# Swapping side chains on a minibinder for an ABM domain-containing protein

The target is an ABM domain-containing protein from Terriglobia.

Target sequence: MSKTHSLLLAAALLGAALTAPAQQPAARQLYVVTYVDVFPNFAADTNKLLVQMASDSRKDPGSVRFEVLRDVERANHFTIVEVWQSKQAYDAHLMLDHTKQFREKIQPYLGSPFDERLYNPMP

Starting binder: KKYTLKELEDIIRYFARKLEELLREYSDPERLERKVEALIDLYVEVLARMGFSLETIIRILRREERKLVRRQDEEKARIVREVFREVERRLRER

Modelled complex:
């Protein structure tokens, strides 16, 4: 994957506070469920990485909930449940240094690719 | 990290088991293809960094391929052979 995305982080300050646009619908919360499968001899290392990543991610802007779960029967299987205030908050979280470092550190432990599933909540 | 021969064998058996799971879980050809592609990408990277000769890796890949093929119907056996050959091909090209 060598495609380069140019993210123009233009801080376009629009200083017209009294001319705020018509109220937009509230951004829909995003639910993310990730299934993690690691080689058995990395289960303890993965547990440590996941606990730290959850702690860091709970501090990220727009984080609503971040839970890491260990499979009851398979010590090398984990599930991450995330709730973000918006898709945009989740996308920003993915670009943070701690998130990138977590993904680099866990990569050699993976016995299957991450299975990340994104959901809209249902009423 | 330096890997032992047993660790190489365990990793390749784990790959074979994960492929078998995908074949059981996904009947939709497009979804199965995407999952299999991601699995191949992962294991090409894993195997490439373990520091074994290509000859050693391929020998174990083919042994585990044969074991898995014997447990599958004809259609799934064809997919297993294609997947293992693709891993071999990508390892040769690195």
């Amino acid at each position: 994957m060598s495609k380069t995305h140019s993210l123009l982080l233009a801080a376009a300050l629009l200083g017209a506070a009294l001319t705020a646009p018509a109220q937009q619908p509230a951004a829909r919360q995003l639910y993310v469920v990730t299934y993690v499968d690691v080689f058995p001899n990395f289960a303890a290392d993965t547990n440590k990485l996941l606990v730290q990543m959850a702690s860091d991610s709970r501090k990220d802007p727009g984080s609503v909930r971040f839970e890491v779960l260990r499979d009851v029967e398979r010590a090398n299987h984990f599930t991450i449940v995330e709730v973000w205030q918006s898709k945009q908050a989740y996308d920003a979280h993915l670009m943070l240094d701690h998130t990138k470092q977590f993904r680099e550190k866990i990569q050699p432990y993976l016995g299957s690719p991450f299975d990340e599933r994104l959901y809209n909540p249902m009423p | 990290k330096k890997y032992t021969l047993k660790e190489l064998e365990d990793i390749i058996r784990y790959f074979a088991r994960k492929l078998e799971e995908l074949l059981r879980e996904y009947s939709d050809p497009e979804r199965l293809e995407r999952k299999v592609e991601a699995l191949i990408d992962l294991y090409v990277e894993v195997l490439a960094r373990m520091g074994f000769s290509l000859e050693t890796i391929i020998r174990i890949l083919r042994r585990e391929e044969r074991k898995l093929v014997r447990r599958q119907d004809e259609e799934k056996a064809r997919i297993v052979r294609e997947v293992f050959r693709e891993v071999e091909r990508r390892l040769r090209e690195r």

All structures and binding outcomes here are computational predictions, and none has been measured.

## The binder's periphery and the target loop around P113

Problem: Binder E74, in helix 4, makes no lasting contact with the target. What does E74→G do?

Solution: Predicted binding is about the same, and the starting design remains the parent sequence, the one each trial builds on. Glycine makes no contact either, probably because the site lies outside the interface.

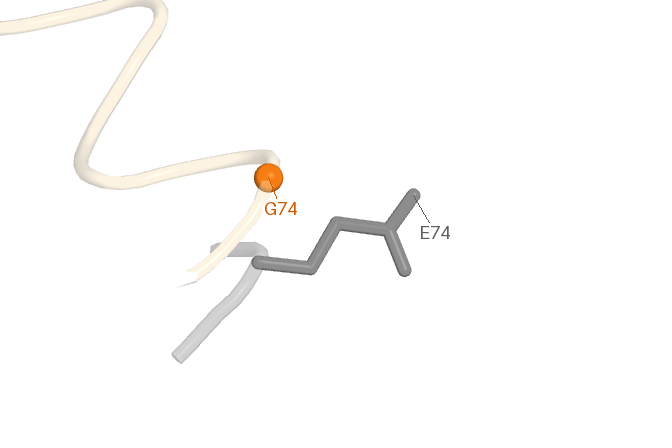
E74→G, with the old side chain gray and the new one orange; target residues, otherwise blue, are too distant to draw. Dashes in these pictures mark polar contacts in a single prediction; the text counts only contacts that most of the models share.

Problem: Binder K18 forms a salt bridge with target D37, binder Y26 grazes target R117, and binder L42, in helix 2, rests against target L110 through P113. How do K18→R, Y26→I and L42→Q fare together?

Solution: The variant is a far poorer predicted binder and is dropped. It cannot be placed reliably on the target. Putting a polar amide in leucine's snug site is a plausible cause, but the swaps cannot be separated.

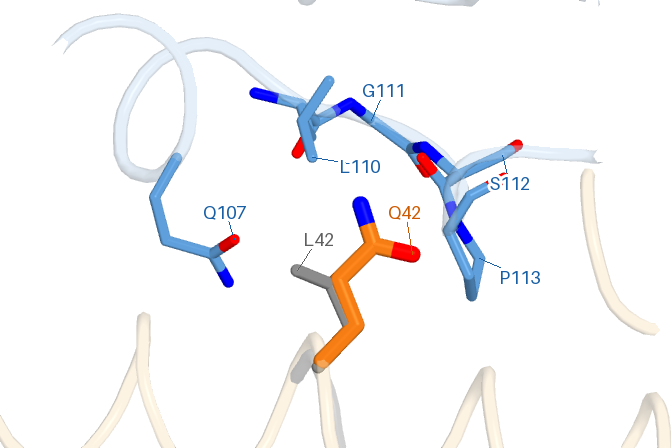
L42→Q, overlaid on the parent's pose, beside target Q107 and L110 through P113.

Problem: What if L42→R alone replaces the leucine lying against that target loop?

Solution: The calculation strongly disfavors it, so leucine stays. Arginine hydrogen-bonds to the backbone of target Q107, P108 and L110 and still touches L110 and P113. Binder Y26 gains a hydrogen bond to target R117, while binder R49 stops leaning on target P108. The new bonds apparently cannot repay the cost of fitting a long, charged side chain into a site suited to leucine.

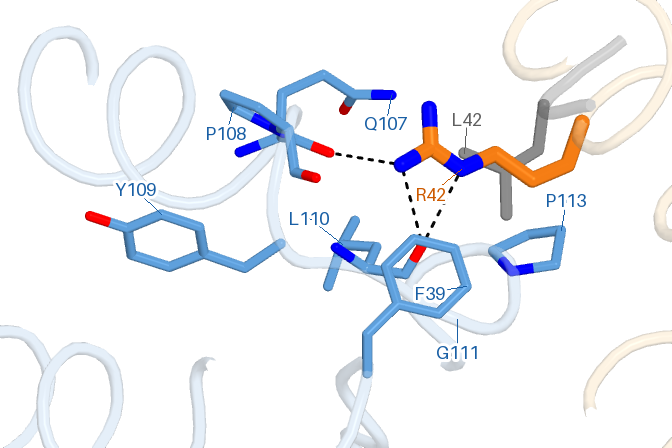
L42→R among target residues including Q107, P108, L110 and P113.

Problem: Binder R49, in helix 2, touches target P108 and hydrogen-bonds to its backbone. Binder R17 and L19, in helix 1, have no regular target partners. What follows from R17→I, L19→V and R49→K?

Solution: This variant is expected to be a stronger binder and becomes the parent sequence. None of the new residues holds a target contact, so the contacts do not explain the gain. The bond to target P108 is evidently dispensable in this combination.

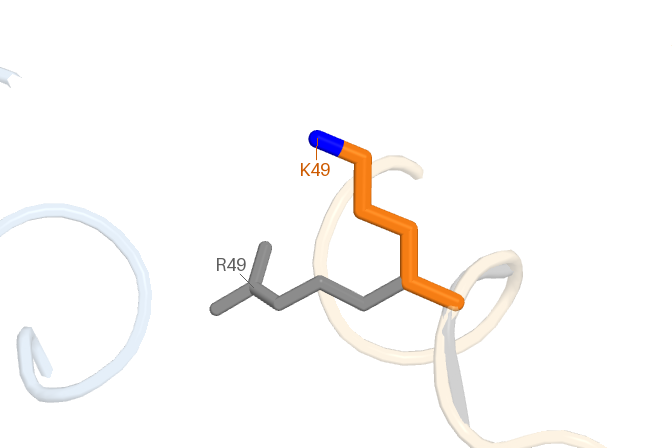
R49→K, with the old binder overlaid on the new pose and no target residue near enough to draw.

Problem: Binder R31 sits in helix 2 without a persistent target contact. Does reversing its charge with R31→E matter?

Solution: The prediction hardly moves, and R31 stays. Glutamate also finds no partner, which may explain why either charge is tolerated.

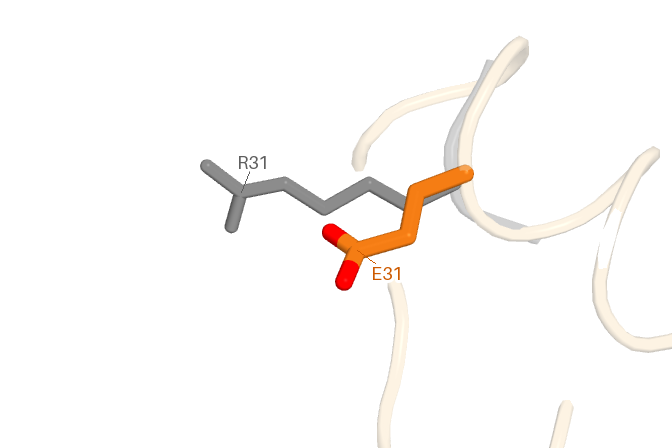
R31→E, with no target residue in drawing range.

## Helices 1 and 2 against target D37, F39 and G111

Problem: Binder Y14, in helix 1, hydrogen-bonds to target D37 and N76 and nestles against D37, F39, P40 and G111. In the current parent, binder K35 and D41 have no stable target contacts. What do Y14→F, K35→H and D41→H do?

Solution: They are predicted to weaken binding greatly and are discarded. No dependable bound arrangement emerges. Phenylalanine keeps the ring but lacks tyrosine's hydrogen-bonding hydroxyl, a likely problem, although the histidines may contribute.

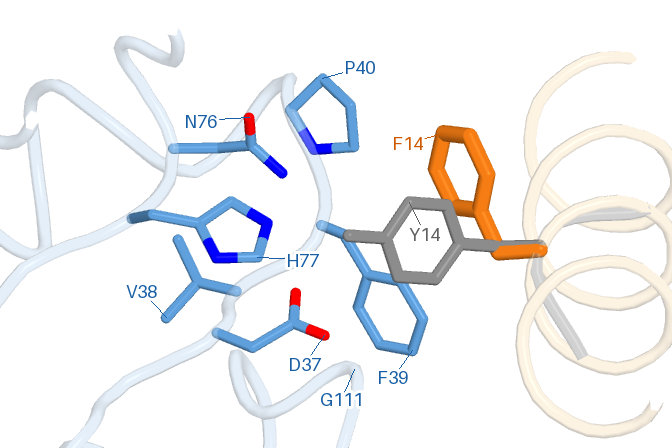
Y14→F, overlaid on the parent's pose, near target D37, F39, P40, N76 and G111.

Problem: Binder L42 now lies against target L110, S112 and P113. What happens with L42→G?

Solution: A much weaker binder is expected, and the parent sequence stands. The variant's position on the target becomes uncertain. Glycine removes the nonpolar side chain that fits the target loop, and it may also loosen helix 2.

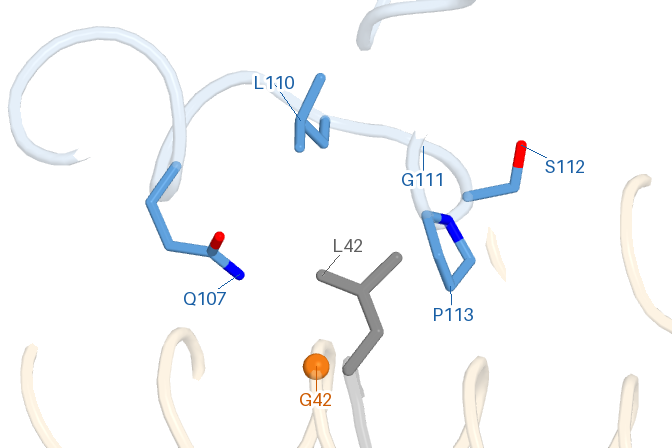
L42→G beside target Q107 and L110 through P113.

Problem: Binder E7, in helix 1, only brushes target N41, while binder E33 and R34, in helix 2, hold no target contacts. How does the set E7→P, E33→D and R34→Y perform?

Solution: It is heavily disfavored by the calculation and is not kept. None of the new residues engages the target. Binder Y14 gains a hydrogen bond to target H77, but binder K1 leaves target F42, and binder R31 approaches the similarly charged target R117. That repulsion, or proline distorting helix 1, could contribute.

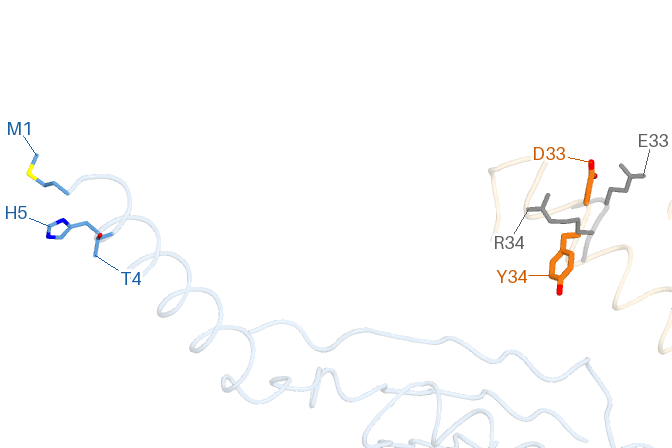
R34→Y and E33→D with target M1, T4 and H5.

Problem: Along binder helix 2, K35 has no fixed partner, A38 touches target P113, and L42 meets target L110, S112 and P113. What comes of K35→H, A38→Y and L42→F?

Solution: The result is a much poorer predicted binder, so the parent sequence is retained. The new phenylalanine covers target L110 through P113, but the tyrosine only skims P113. Binder V46 loses target F39 and binder K1 loses target F42, although binder Y14 and K18 gain contacts. The bulky rings may change how helix 2 sits.

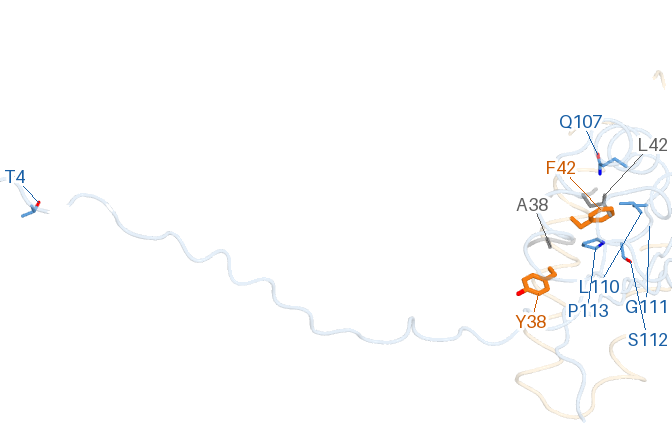
L42→F and A38→Y near target T4, Q107 and L110 through P113.

Problem: Binder Y14 bonds to target D37 and N76 while its ring lies by F39, P40 and G111. What does Y14→L do by itself?

Solution: The swap is predicted to weaken binding sharply, and tyrosine stays. The model finds no convincing placement for the variant. Leucine offers neither a flat ring nor a hydroxyl, suggesting that hydrophobicity alone is insufficient at this partly polar site.

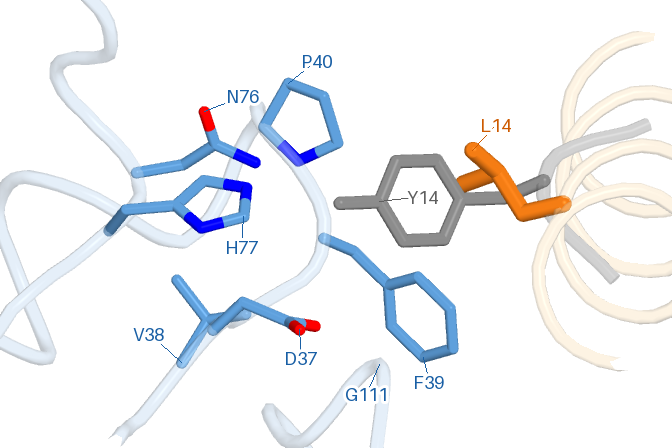
Y14→L with target D37, F39, P40, N76 and G111.

Problem: Binder R34 has no settled target contact, whereas binder A38 and L42 both touch target P113, with the leucine also reaching L110 and S112. What about R34→T, A38→F and L42→T?

Solution: The calculation strongly disfavors the trio, which is set aside. No trustworthy complex is predicted. Threonine is shorter and more polar than leucine, and phenylalanine may crowd alanine's space, but neither effect is isolated.

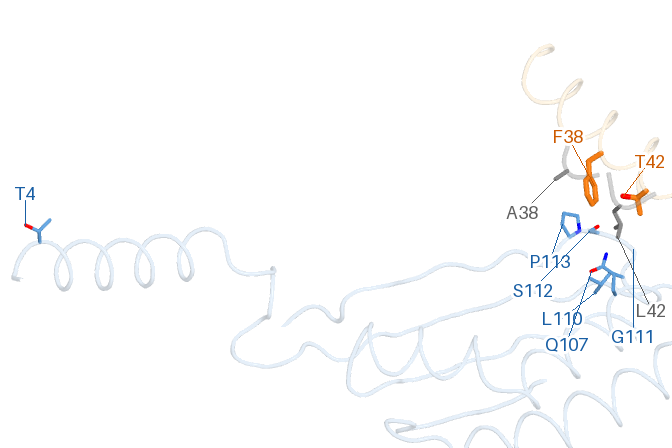
L42→T and A38→F beside target T4, Q107 and L110 through P113.

Problem: Binder Y43, in helix 2, presses against target F39 and G111 and hydrogen-bonds to the G111 backbone. Binder Y3 and E37 lack consistent target contacts. How do Y3→E, E37→K and Y43→L fare?

Solution: This variant is expected to be a far weaker binder and is dropped. Binder L43 keeps target F39 but loses G111, and the other new residues find no partners. The binder shifts: its E7 and I11 meet target N41, its Y14 trades a bond with target N76 for H77, and its K1 leaves target F42. Y43 may therefore help hold the binder in register.

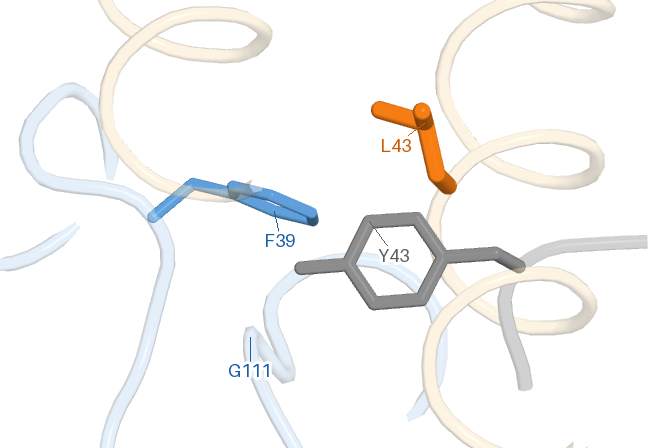
Y43→L with target F39 and G111.

## The rim near target P108 and the binder's outer positions

Problem: At the binder's N-terminus, K1 touches target F42. Binder V46, in helix 2, rests on target F39, and binder loop residue F52 has no regular target partner. What is the effect of K1→M, V46→T and F52→K?

Solution: Together they are predicted to strengthen binding, and all enter the parent sequence. Binder M1 settles against target P108, binder T46 lightly touches target F39 and Q107, and binder K52 stays unengaged. Nonpolar methionine may suit the proline ring, but no single swap can take the credit.

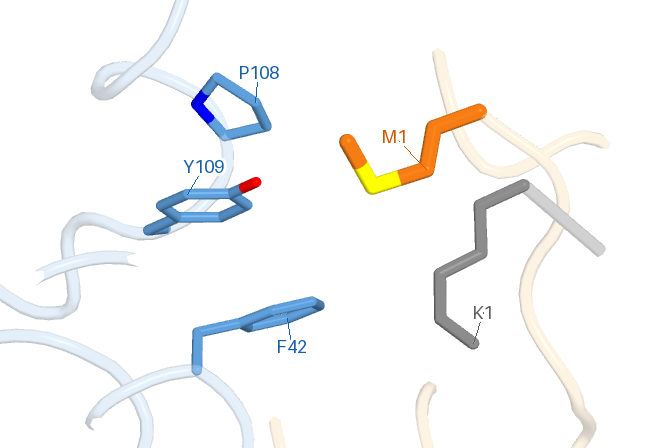
K1→M near target F42, P108 and Y109.

Problem: Binder V87, in helix 4, makes no sustained target contact. What does V87→I change?

Solution: Predicted binding is essentially level, and valine stays. Isoleucine does not engage the target either, and its extra carbon is presumably easy to accommodate.

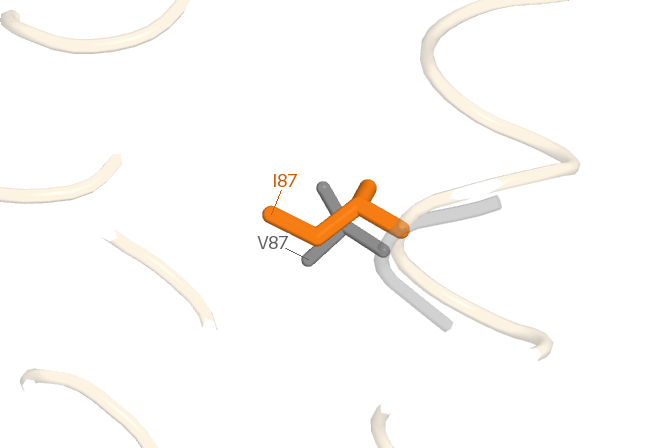
V87→I, with no target residue close enough to show.

Problem: Binder R13, I58 and R90, in helices 1, 3 and 4, all lack lasting target contacts. What happens with R13→E, I58→V and R90→Q?

Solution: The calculation has no clear preference, so the parent sequence continues. The replacements also lack target partners. Binder A38 loses its contact with target P113, suggesting that this contact contributes little.

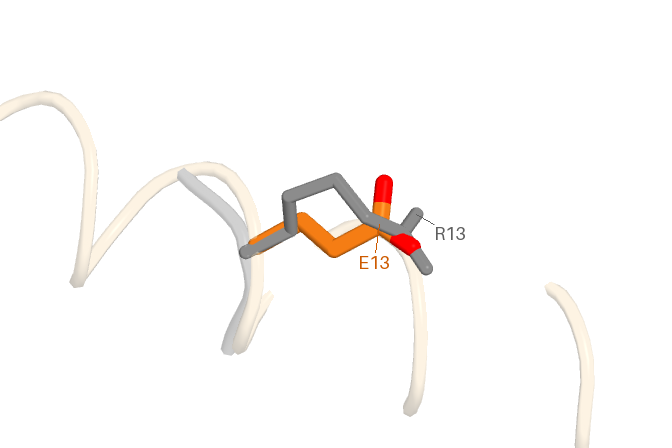
R13→E, with no target residue near enough to appear.

Problem: Binder M1 lies against target P108, binder I11 in helix 1 touches target F39, and binder R78 in helix 4 has no target partner. How do M1→R, I11→P and R78→E perform?

Solution: The variant is a comparable predicted binder and is not adopted. Binder R1 and E78 hold no target contacts, while binder P11 still meets target F39. Binder T46 now rests on F39 too, and binder R31 nears the positive target R117. Gains and losses may cancel, though the contacts do not explain why a helix tolerates proline here.

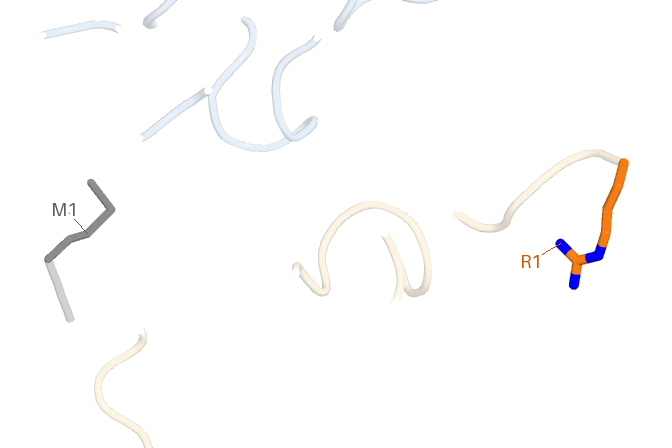
M1→R, with the old binder overlaid on the new pose and no target residue within drawing distance.

Problem: Binder M50 sits in the loop after helix 2, without a stable target contact. What does M50→S do?

Solution: The swap is favored by the calculation and joins the parent sequence. Serine itself has no target partner, but binder Y3 gains a hydrogen bond to the backbone of target P108. The effect seems indirect: a smaller side chain may give the binder's N-terminus room to settle.

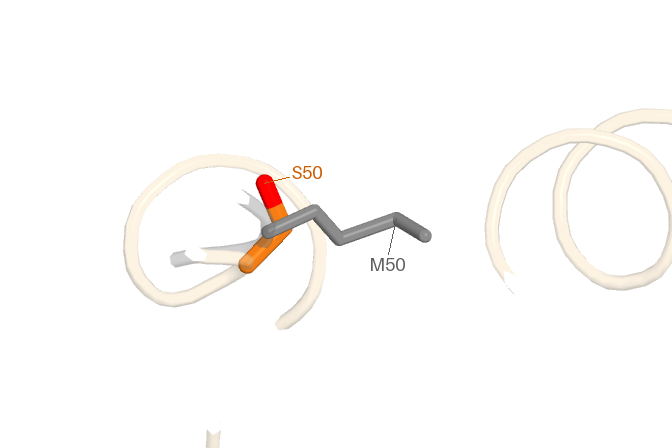
M50→S, with no target residue close enough to draw.

## The whole interface

The best design overall carries K1→M, R17→I, L19→V, V46→T, R49→K, M50→S and F52→K. It is expected to be a much stronger binder than the starting design, and its interface is modelled with confidence.

Final binder: MKYTLKELEDIIRYFAIKVEELLREYSDPERLERKVEALIDLYVETLAKSGKSLETIIRILRREERKLVRRQDEEKARIVREVFREVERRLRER

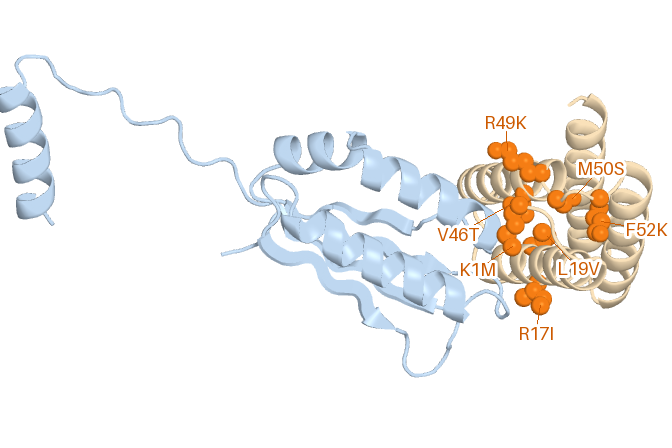
The final complex, with the target pale blue, the binder pale orange and side chains that differ from the start as orange spheres.

The predictions favor a core of binder Y14, L42 and Y43. At position 14, tyrosine combines a ring against target F39 and P40 with hydrogen bonds to D37 and N76. Position 42 suits a medium-sized nonpolar side chain against target L110, S112 and P113, and every variant lacking this leucine is a far poorer predicted binder. At position 43, tyrosine links target F39 to the G111 backbone, though the evidence comes from a combined trial.

Around that core, binder I11 touches target F39, binder K18 pairs with target D37, and binder T46 hydrogen-bonds to target Q107. Binder M1 and Y3 together cover target F42, P108 and Y109. This rim appears more adaptable, since positions 1, 11 and 46 all change in variants with no predicted loss.

The calculations favor keeping the core intact and exploring its edges, including positions such as 50 that seem to act indirectly. They argue against replacing either core tyrosine, putting arginine or glycine at position 42, or crowding binder positions 38 and 42 with aromatic rings.